Scientist: A methionine on one of the target's helices lies in the middle of this site, with aromatic residues on one side and charged ones on the other. The target is a NIPSNAP domain-containing protein from Actinomycetes, and the binder is an 86-residue minibinder.

Target sequence: MRTYELRAYTLSSREAFDSYRTVHYPRHPTGFAHHGVGLHGLWTAQDGSLVLYALVSYAEGEDPEKVAERFMRSAEFQADMAGFDPSTIVDVTTTRFKPSAGSPLL

Starting binder: QAREELERLLKKIKRMFRERASAEDIAEAMLPLVEEMKKRMDPEMADVYDAIEAKLKRHRERGDADYDELGNILFELIYLLHIRLR

Computed backbone of the complex, before any changes:
């Protein structure tokens, strides 16, 4: 079974949030796939806060932090993030899950 | 606490990016942050921190200005601070 991870990225301005959400994050799926990472959804907060939620998954047996760091060091990540100002990231949080019986994501 | 000091160092680096400080000054400011994070790191992540440190030392020695690479390093440091050292 894959490990699932909900990531929450808090951005410092509407402009940075819109850029990250609509330009940079949607570029990731190709590079994600090369590193065994699945993207299952992108969401915004109902309350209007500047938080981007992403549900990702990792191949069985992989250490999620090592995989994420390998991707962040990759040329794919550098290309995905071209033009984005990382100083606008205020906070990153993650919550990890194992699939439960009956889950549509296994 | 050590976490508060790490957060202060990170905020300084973010400000340097926003204010367009030189790449050399940014790389120099990142080294103390990486050094402090290595003292508290999960041993399994040592290769990640060593790679970051090597890149920053290379920038310091050569004086080359590569804002894109430093920006990616900043992204990595933000992730590591919030995920591994929370």
């Amino acid at each position: 079974m894959r490990t699932y991870e909900l990531r929450a990225y808090t951005l410092s301005s509407r402009e940075a949030f819109d850029s990250y959400r609509t330009v940079h994050y949607p570029r990731h799926p190709t590079g994600f796939a090369h590193h065994g990472v699945g993207l299952h959804g992108l969401w915004t907060a109902q309350d209007g806060s500047l938080v981007l939620y992403a549900l990702v998954s990792y191949a069985e047996g992989e250490d999620p932090e090592k995989v994420a760091e390998r991707f962040m060091r990759s040329a794919e990540f550098q290309a995905d993030m071209a033009g984005f100002d990382p100083s606008t990231i205020v906070d990153v949080t993650t919550t990890r899950f194992k699939p439960s019986a009956g889950s549509p994501l296994l | 606490q050590a976490r508060e000091e790490l957060e202060r160092l990170l905020k300084k680096i973010k400000r340097m990016f926003r204010e367009r400080a030189s790449a050399e000054d940014i790389a120099e400011a990142m080294l103390p942050l990486v050094e402090e994070m290595k003292k508290r790191m999960d041993p399994e992540m040592a290769d990640v921190y060593d790679a970051i440190e090597a890149k920053l030392k290379r920038h310091r020695e050569r004086g080359d200005a590569d804002y894109d690479e430093l920006g990616n390093i900043l992204f990595e440091l933000i992730y590591l601070l919030h995920i591994r050292l929370r």

Colleague: That methionine is the target's M72. The binder's fourth helix lies across it, from the target's F77 and P86 to the strand carrying V92. All the structures and outcomes here are computed predictions about the interface, not measurements.

Scientist: What happens with G71->I, L74->N and F75->A, in that helix?

Colleague: The candidate ranks far worse, with no reliable binding pose. Originally F75 nestles among the target's Y20, M72, F77, M81, P86 and I89, L74 rests against P86 and S87, and G71 grazes P86. Losing hydrophobic bulk probably hurts, though the three swaps can't be separated.

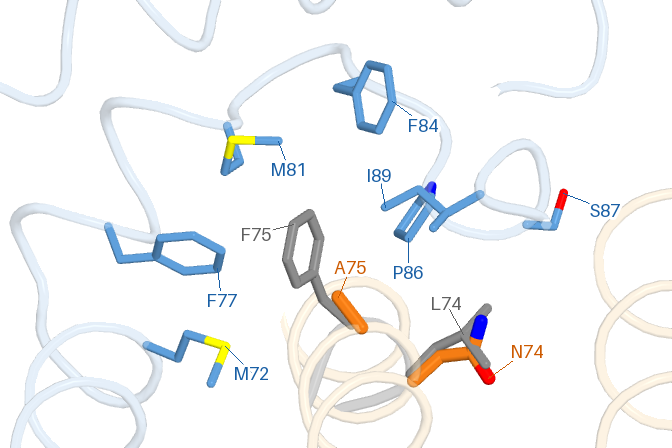
F75->A and L74->N laid onto the earlier pose near target M72, F77 and P86, with old side chains gray, new ones orange and target residues blue. Throughout, dashed lines are the polar contacts of just the one model drawn; some don't hold up in repeat predictions, and the text doesn't count them.

Scientist: And F75->K alone?

Colleague: Predicted binding is greatly reduced, again without a trustworthy pose. Lysine is long enough to enter the pocket, but would presumably bury a charge where a flat, nonpolar ring belongs.

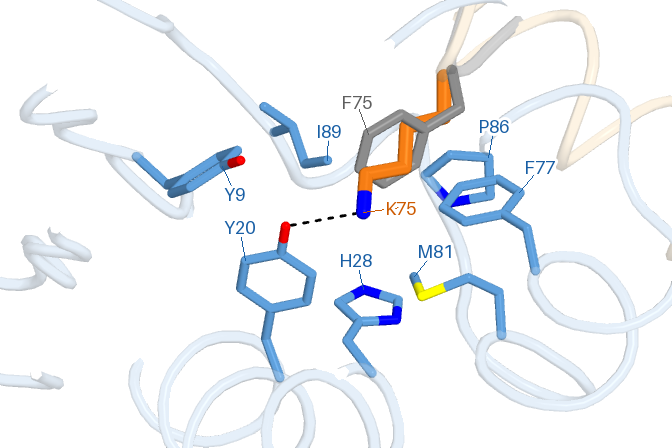
F75->K with target Y20, F77, M81 and I89.

Scientist: How about E76->Q with I78->V?

Colleague: That ranks worse. Glutamine keeps touching the target's M72 and removes a negative charge near its E69, which sounds helpful. But valine only brushes the target's I89, where isoleucine fits snugly, and that loss may outweigh any relief.

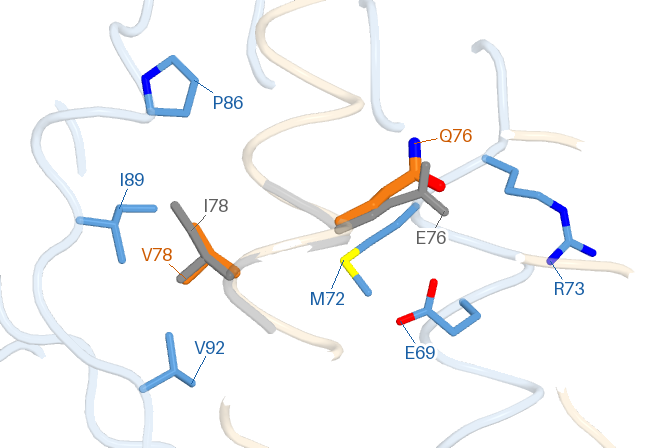
E76->Q and I78->V with target E69, M72 and I89.

Scientist: What does the binder's N72->V do?

Colleague: It ranks better and becomes the baseline. Both side chains lie against the target's F77 and Q78, so the likely gain is a nonpolar surface beside the aromatic ring in place of an amide that prefers water.

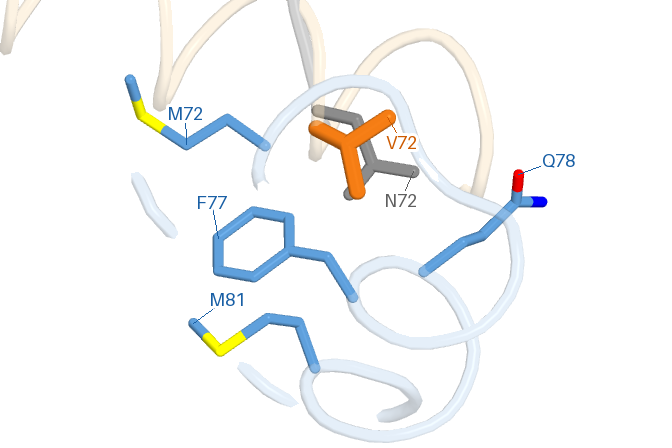
N72->V with target F77 and Q78.

Scientist: Next, R18->H in the first helix, with I83->T?

Colleague: Predicted binding improves, so both join the baseline. Histidine lightly touches the target's D85 as well as S87. Threonine keeps isoleucine's contact with the target's V92 but gives up T93 and T94. Meanwhile the binder's F17 gains target P86, and its Y79 gains Y9 and V92. The binder may settle more comfortably, but neither swap can claim the credit.

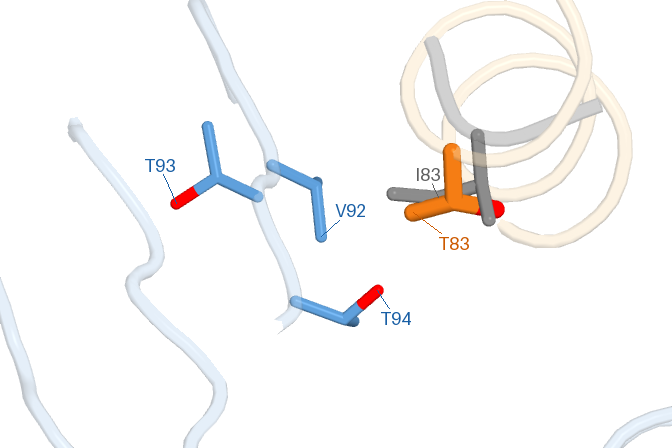
I83->T with target V92, T93 and T94.

Scientist: What about E44->Q, in a binder loop?

Colleague: Predicted binding is essentially unchanged, and the baseline stays. Glutamine removes a like charge near the target's D63 and keeps the backbone hydrogen bond to K66. That repulsion apparently costs little.

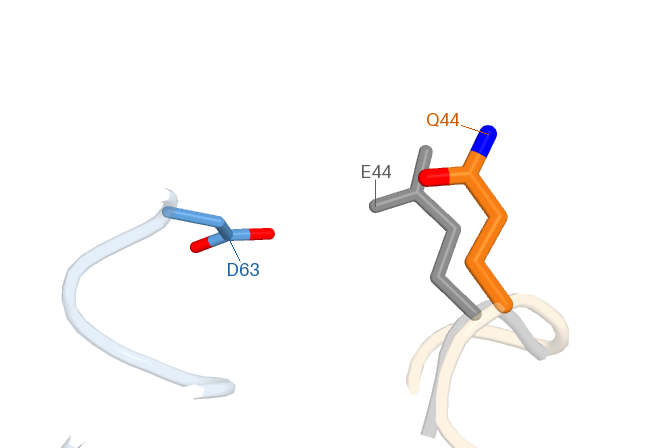
E44->Q with target D63.

Scientist: And K14->R together with T83->N?

Colleague: The pair ranks far worse. Arginine keeps lysine's hydrogen bond to the target's I89 backbone and adds V90, while asparagine bonds to V92 and T94. However, the binder's F75 loses target Y20 and M72, and its L74 loses S87. The new polar contacts may come at the expense of the hydrophobic core.

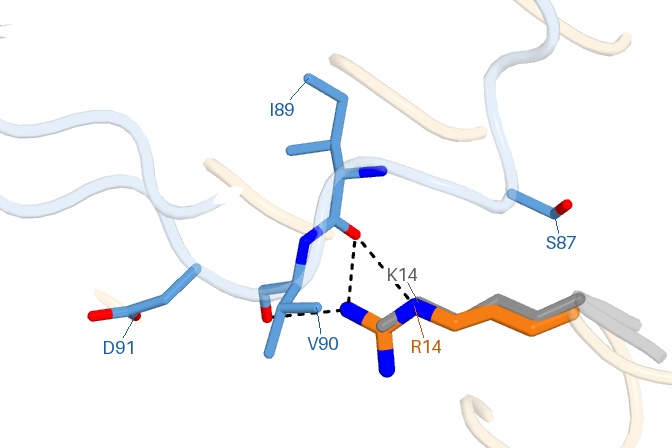
K14->R with target S87, I89 and V90.

Scientist: What comes of D68->F and E69->V on the binder?

Colleague: This candidate ranks far worse and has no dependable pose. Both original residues merely skim the target's Q78, so the contacts don't explain it. Acids near the start of a helix can stabilize it, which is one possibility.

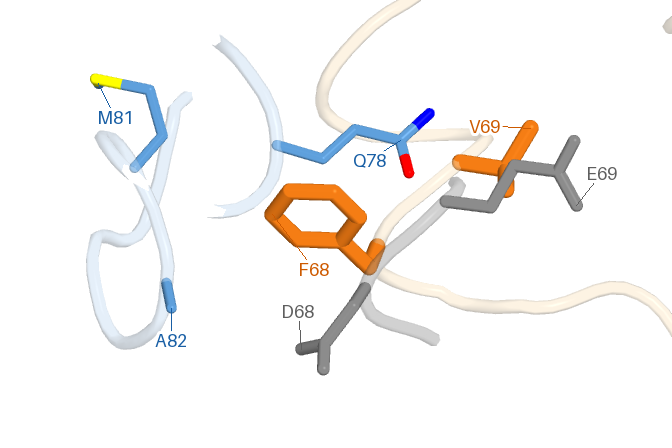
D68->F and E69->V with target Q78, M81 and A82.

Scientist: Suppose we take Y79->D and L80->N.

Colleague: It ranks about level, so neither is kept. Aspartate gives up tyrosine's contacts with the target's Y9 and V92, still touches M72, and forms a salt bridge with R7. Asparagine loosens leucine's contact with target E69. Charge pairing may compensate for the lost packing.

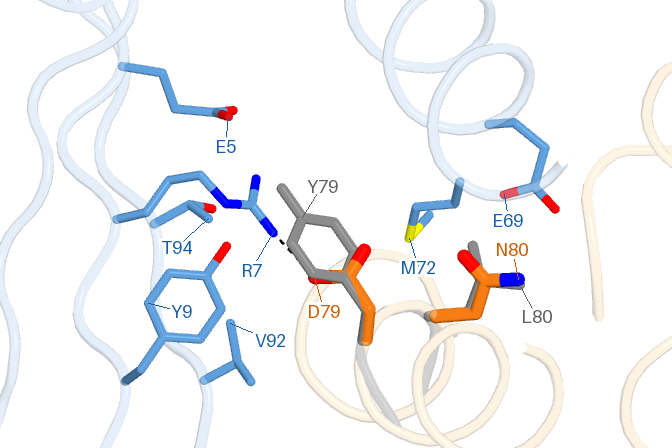
Y79->D and L80->N with target R7, Y9, E69 and M72.

Scientist: How does T83->W fare?

Colleague: Far worse than the baseline. Where threonine rests on the target's V92, tryptophan reaches E65 and A68 and hydrogen-bonds to T94. The binder's F75 again loses target Y20 and M72, suggesting that the large ring shifts the helix in its seat.

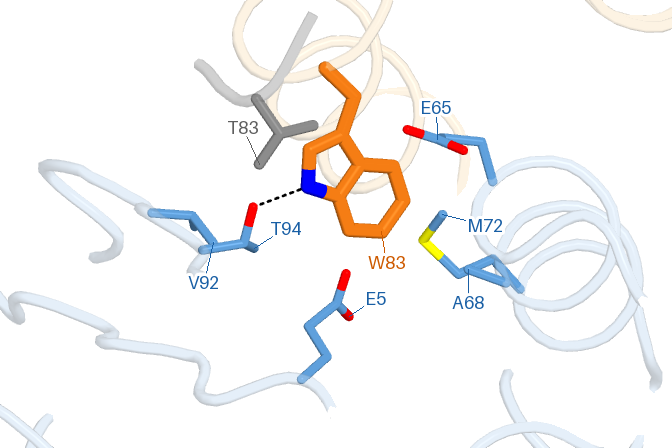
T83->W with target E65, A68, V92 and T94.

Scientist: And G71->M with V72->W?

Colleague: Predicted binding is reduced. Methionine makes fuller contact with the target's P86, and tryptophan adds M81 to valine's F77 and Q78. Yet the binder's F17 loses target P86, F75 loses Y20, and E76 loses M72. The added bulk seems to displace existing contacts.

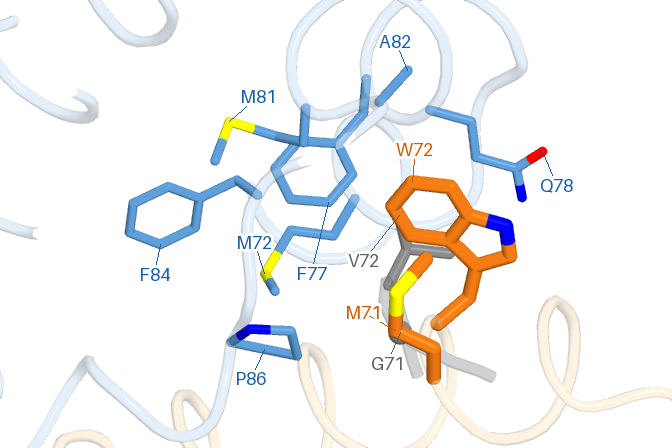
V72->W and G71->M with target F77, Q78, M81 and P86.

Scientist: What about V48->N in the third helix, with L74->Y?

Colleague: That ranks far worse. Asparagine replaces valine's packing against the target's E69 with hydrogen bonds to E69 and R73. Tyrosine keeps target P86 but loses S87, and the binder's K14 no longer bonds to the I89 backbone. Disturbing that loop is a plausible cause, though either swap could contribute.

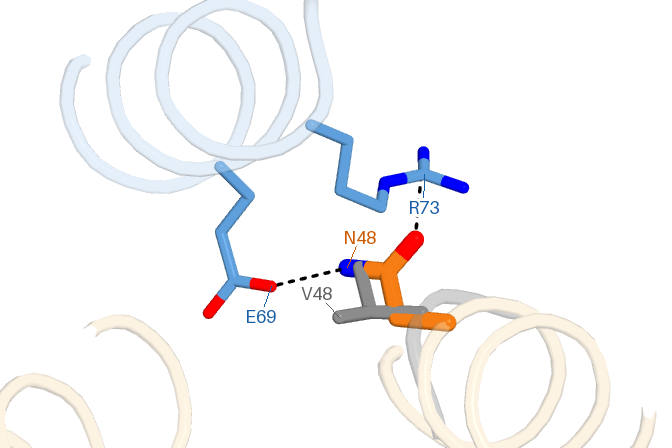
V48->N with target E69 and R73.

Scientist: Then D47->E and T83->Y?

Colleague: Predicted binding falls sharply. The binder's D47 pairs with the target's K66, whereas glutamate finds no lasting partner. Tyrosine leaves target V92 and hydrogen-bonds to E5 and R96, while the binder's Y79 loses Y9. Both the broken salt bridge and the bulk at 83 are suspects.

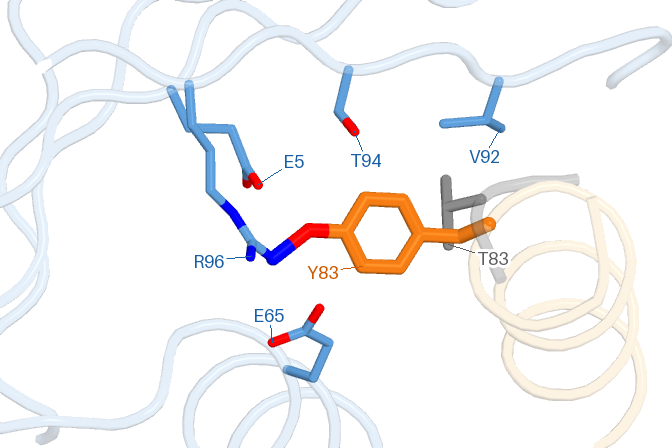
T83->Y with target E5, E65, T94 and R96.

Scientist: What does reversing a charge with E76->K do?

Colleague: The ranking hardly moves, and the baseline stands. Repulsion from the target's E69 becomes a salt bridge, and contact with M72 persists. The binder's L80 loses target E69, though, which may offset the gain.

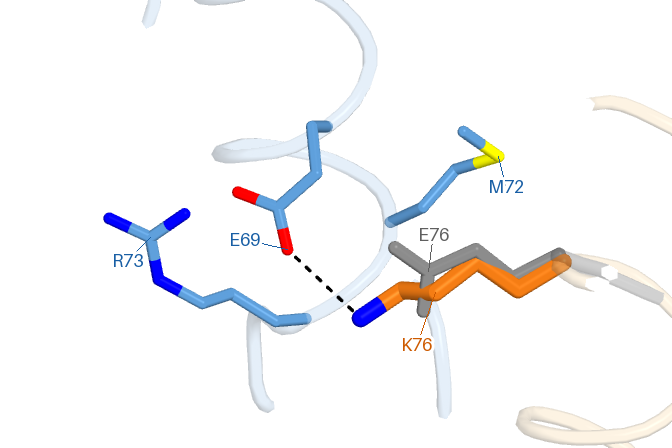
E76->K with target E69, M72 and R73.

Scientist: And L74->W?

Colleague: It ranks far worse, and no convincing pose emerges. Leucine fits against the target's P86 and S87, where there is probably too little room for an indole. The tyrosine candidate is consistent with that.

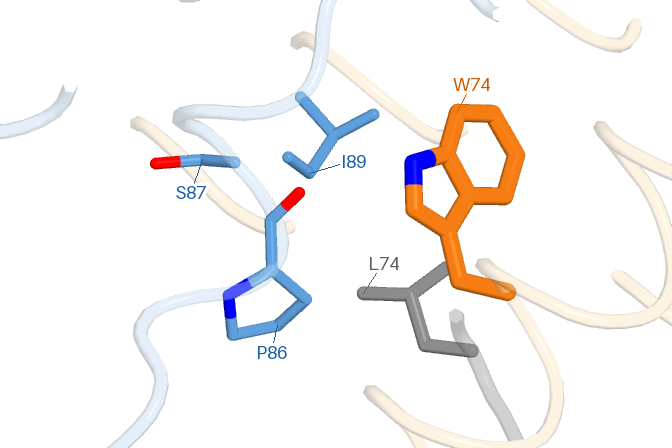
L74->W with target P86, S87 and I89.

Scientist: How about F17->A with I78->L?

Colleague: Predicted binding is reduced. Alanine can't reach the target's P86 as phenylalanine does, and leucine moves from I89 toward P86. Both candidates that alter position 78 weaken its contact with I89 and rank worse, although each carries a second swap.

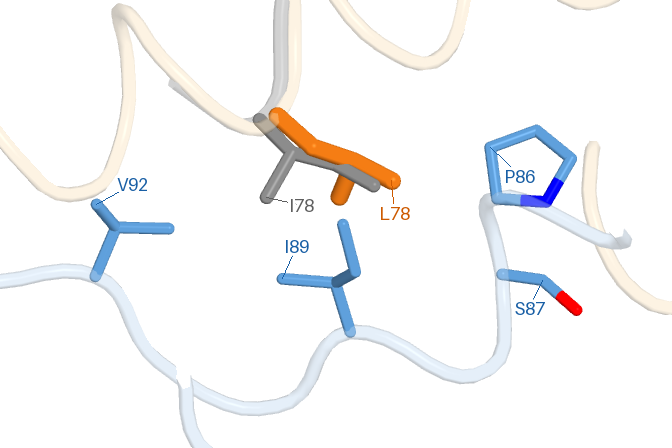
I78->L with target P86, I89 and V92.

Scientist: What happens with Y79->N and R84->K?

Colleague: They rank worse. Lysine stays against the target's E65 and forms a salt bridge there. Asparagine keeps target M72 and hydrogen-bonds to R7, but loses Y9 and V92. A neutral amide may repay that loss less well than aspartate, though the accompanying swaps differ.

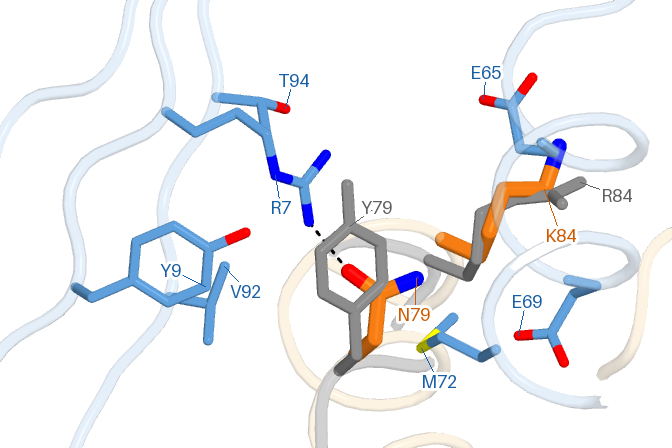
Y79->N and R84->K with target R7, Y9, E65 and V92.

Scientist: And V48->A, A51->D and E76->R together?

Colleague: The candidate ranks better, and all three enter the baseline. Alanine at 48 still touches the target's E69. Position 51, previously without a steady partner, now forms a salt bridge with target R73. Arginine pairs with E69 and lies against M72 and R73, despite sharing R73's charge. Complementing both target charges may be the benefit. Since lysine at 76 alone changes little, I wouldn't credit charge reversal there by itself.

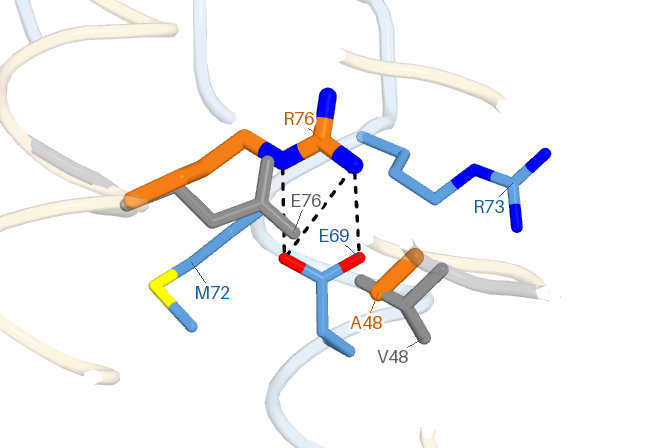
E76->R and V48->A with target E69, M72 and R73.

Scientist: Which design comes out best overall?

Colleague: That one, carrying R18->H, V48->A, A51->D, N72->V, E76->R and I83->T. It ranks far better than the start, with a confidently predicted interface. In this model, the binder's H18 hydrogen-bonds to target D85, and its Y79 to R7.

Final binder: QAREELERLLKKIKRMFHERASAEDIAEAMLPLVEEMKKRMDPEMADAYDDIEAKLKRHRERGDADYDELGVILFRLIYLLHTRLR

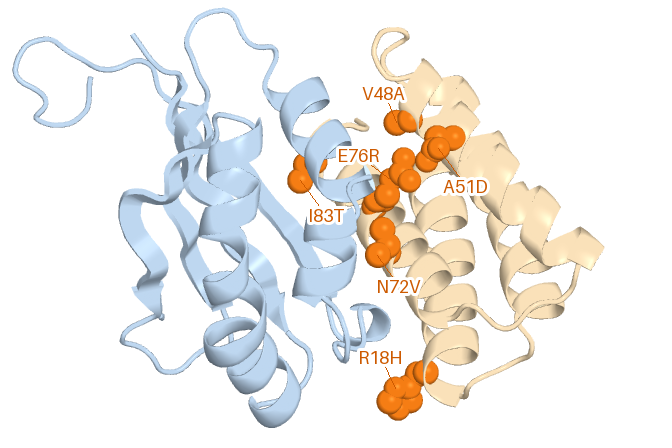
The whole final complex, with the target pale blue, the binder pale orange and side chains that differ from the start as orange spheres.

Scientist: So what does this target want from a binder?

Colleague: The predictions favor a closely fitted hydrophobic core. That means phenylalanine at binder position 75, in the pocket lined by target Y20, M72, F77 and M81, with leucine at 74 against P86 and a modest nonpolar residue such as valine at 72 beside F77. With less certainty, they favor keeping the binder's I78 against target I89 and its F17 against P86.

Around that core, the best model has the binder's K14 bonded to the target's I89 backbone, H82 bonded to D91, and Y79 and a compact T83 against V92. Charges complement the target, with binder D51 facing R73, R76 facing E69, and R84 facing E65.

The predictions argue against a charge at 75, large rings at 74 or 83, and probably against added bulk at 71 and 72 or removing both acids at 68 and 69. Extra hydrogen bonds at the edge are not expected to help when they come with a loosening of the central packing.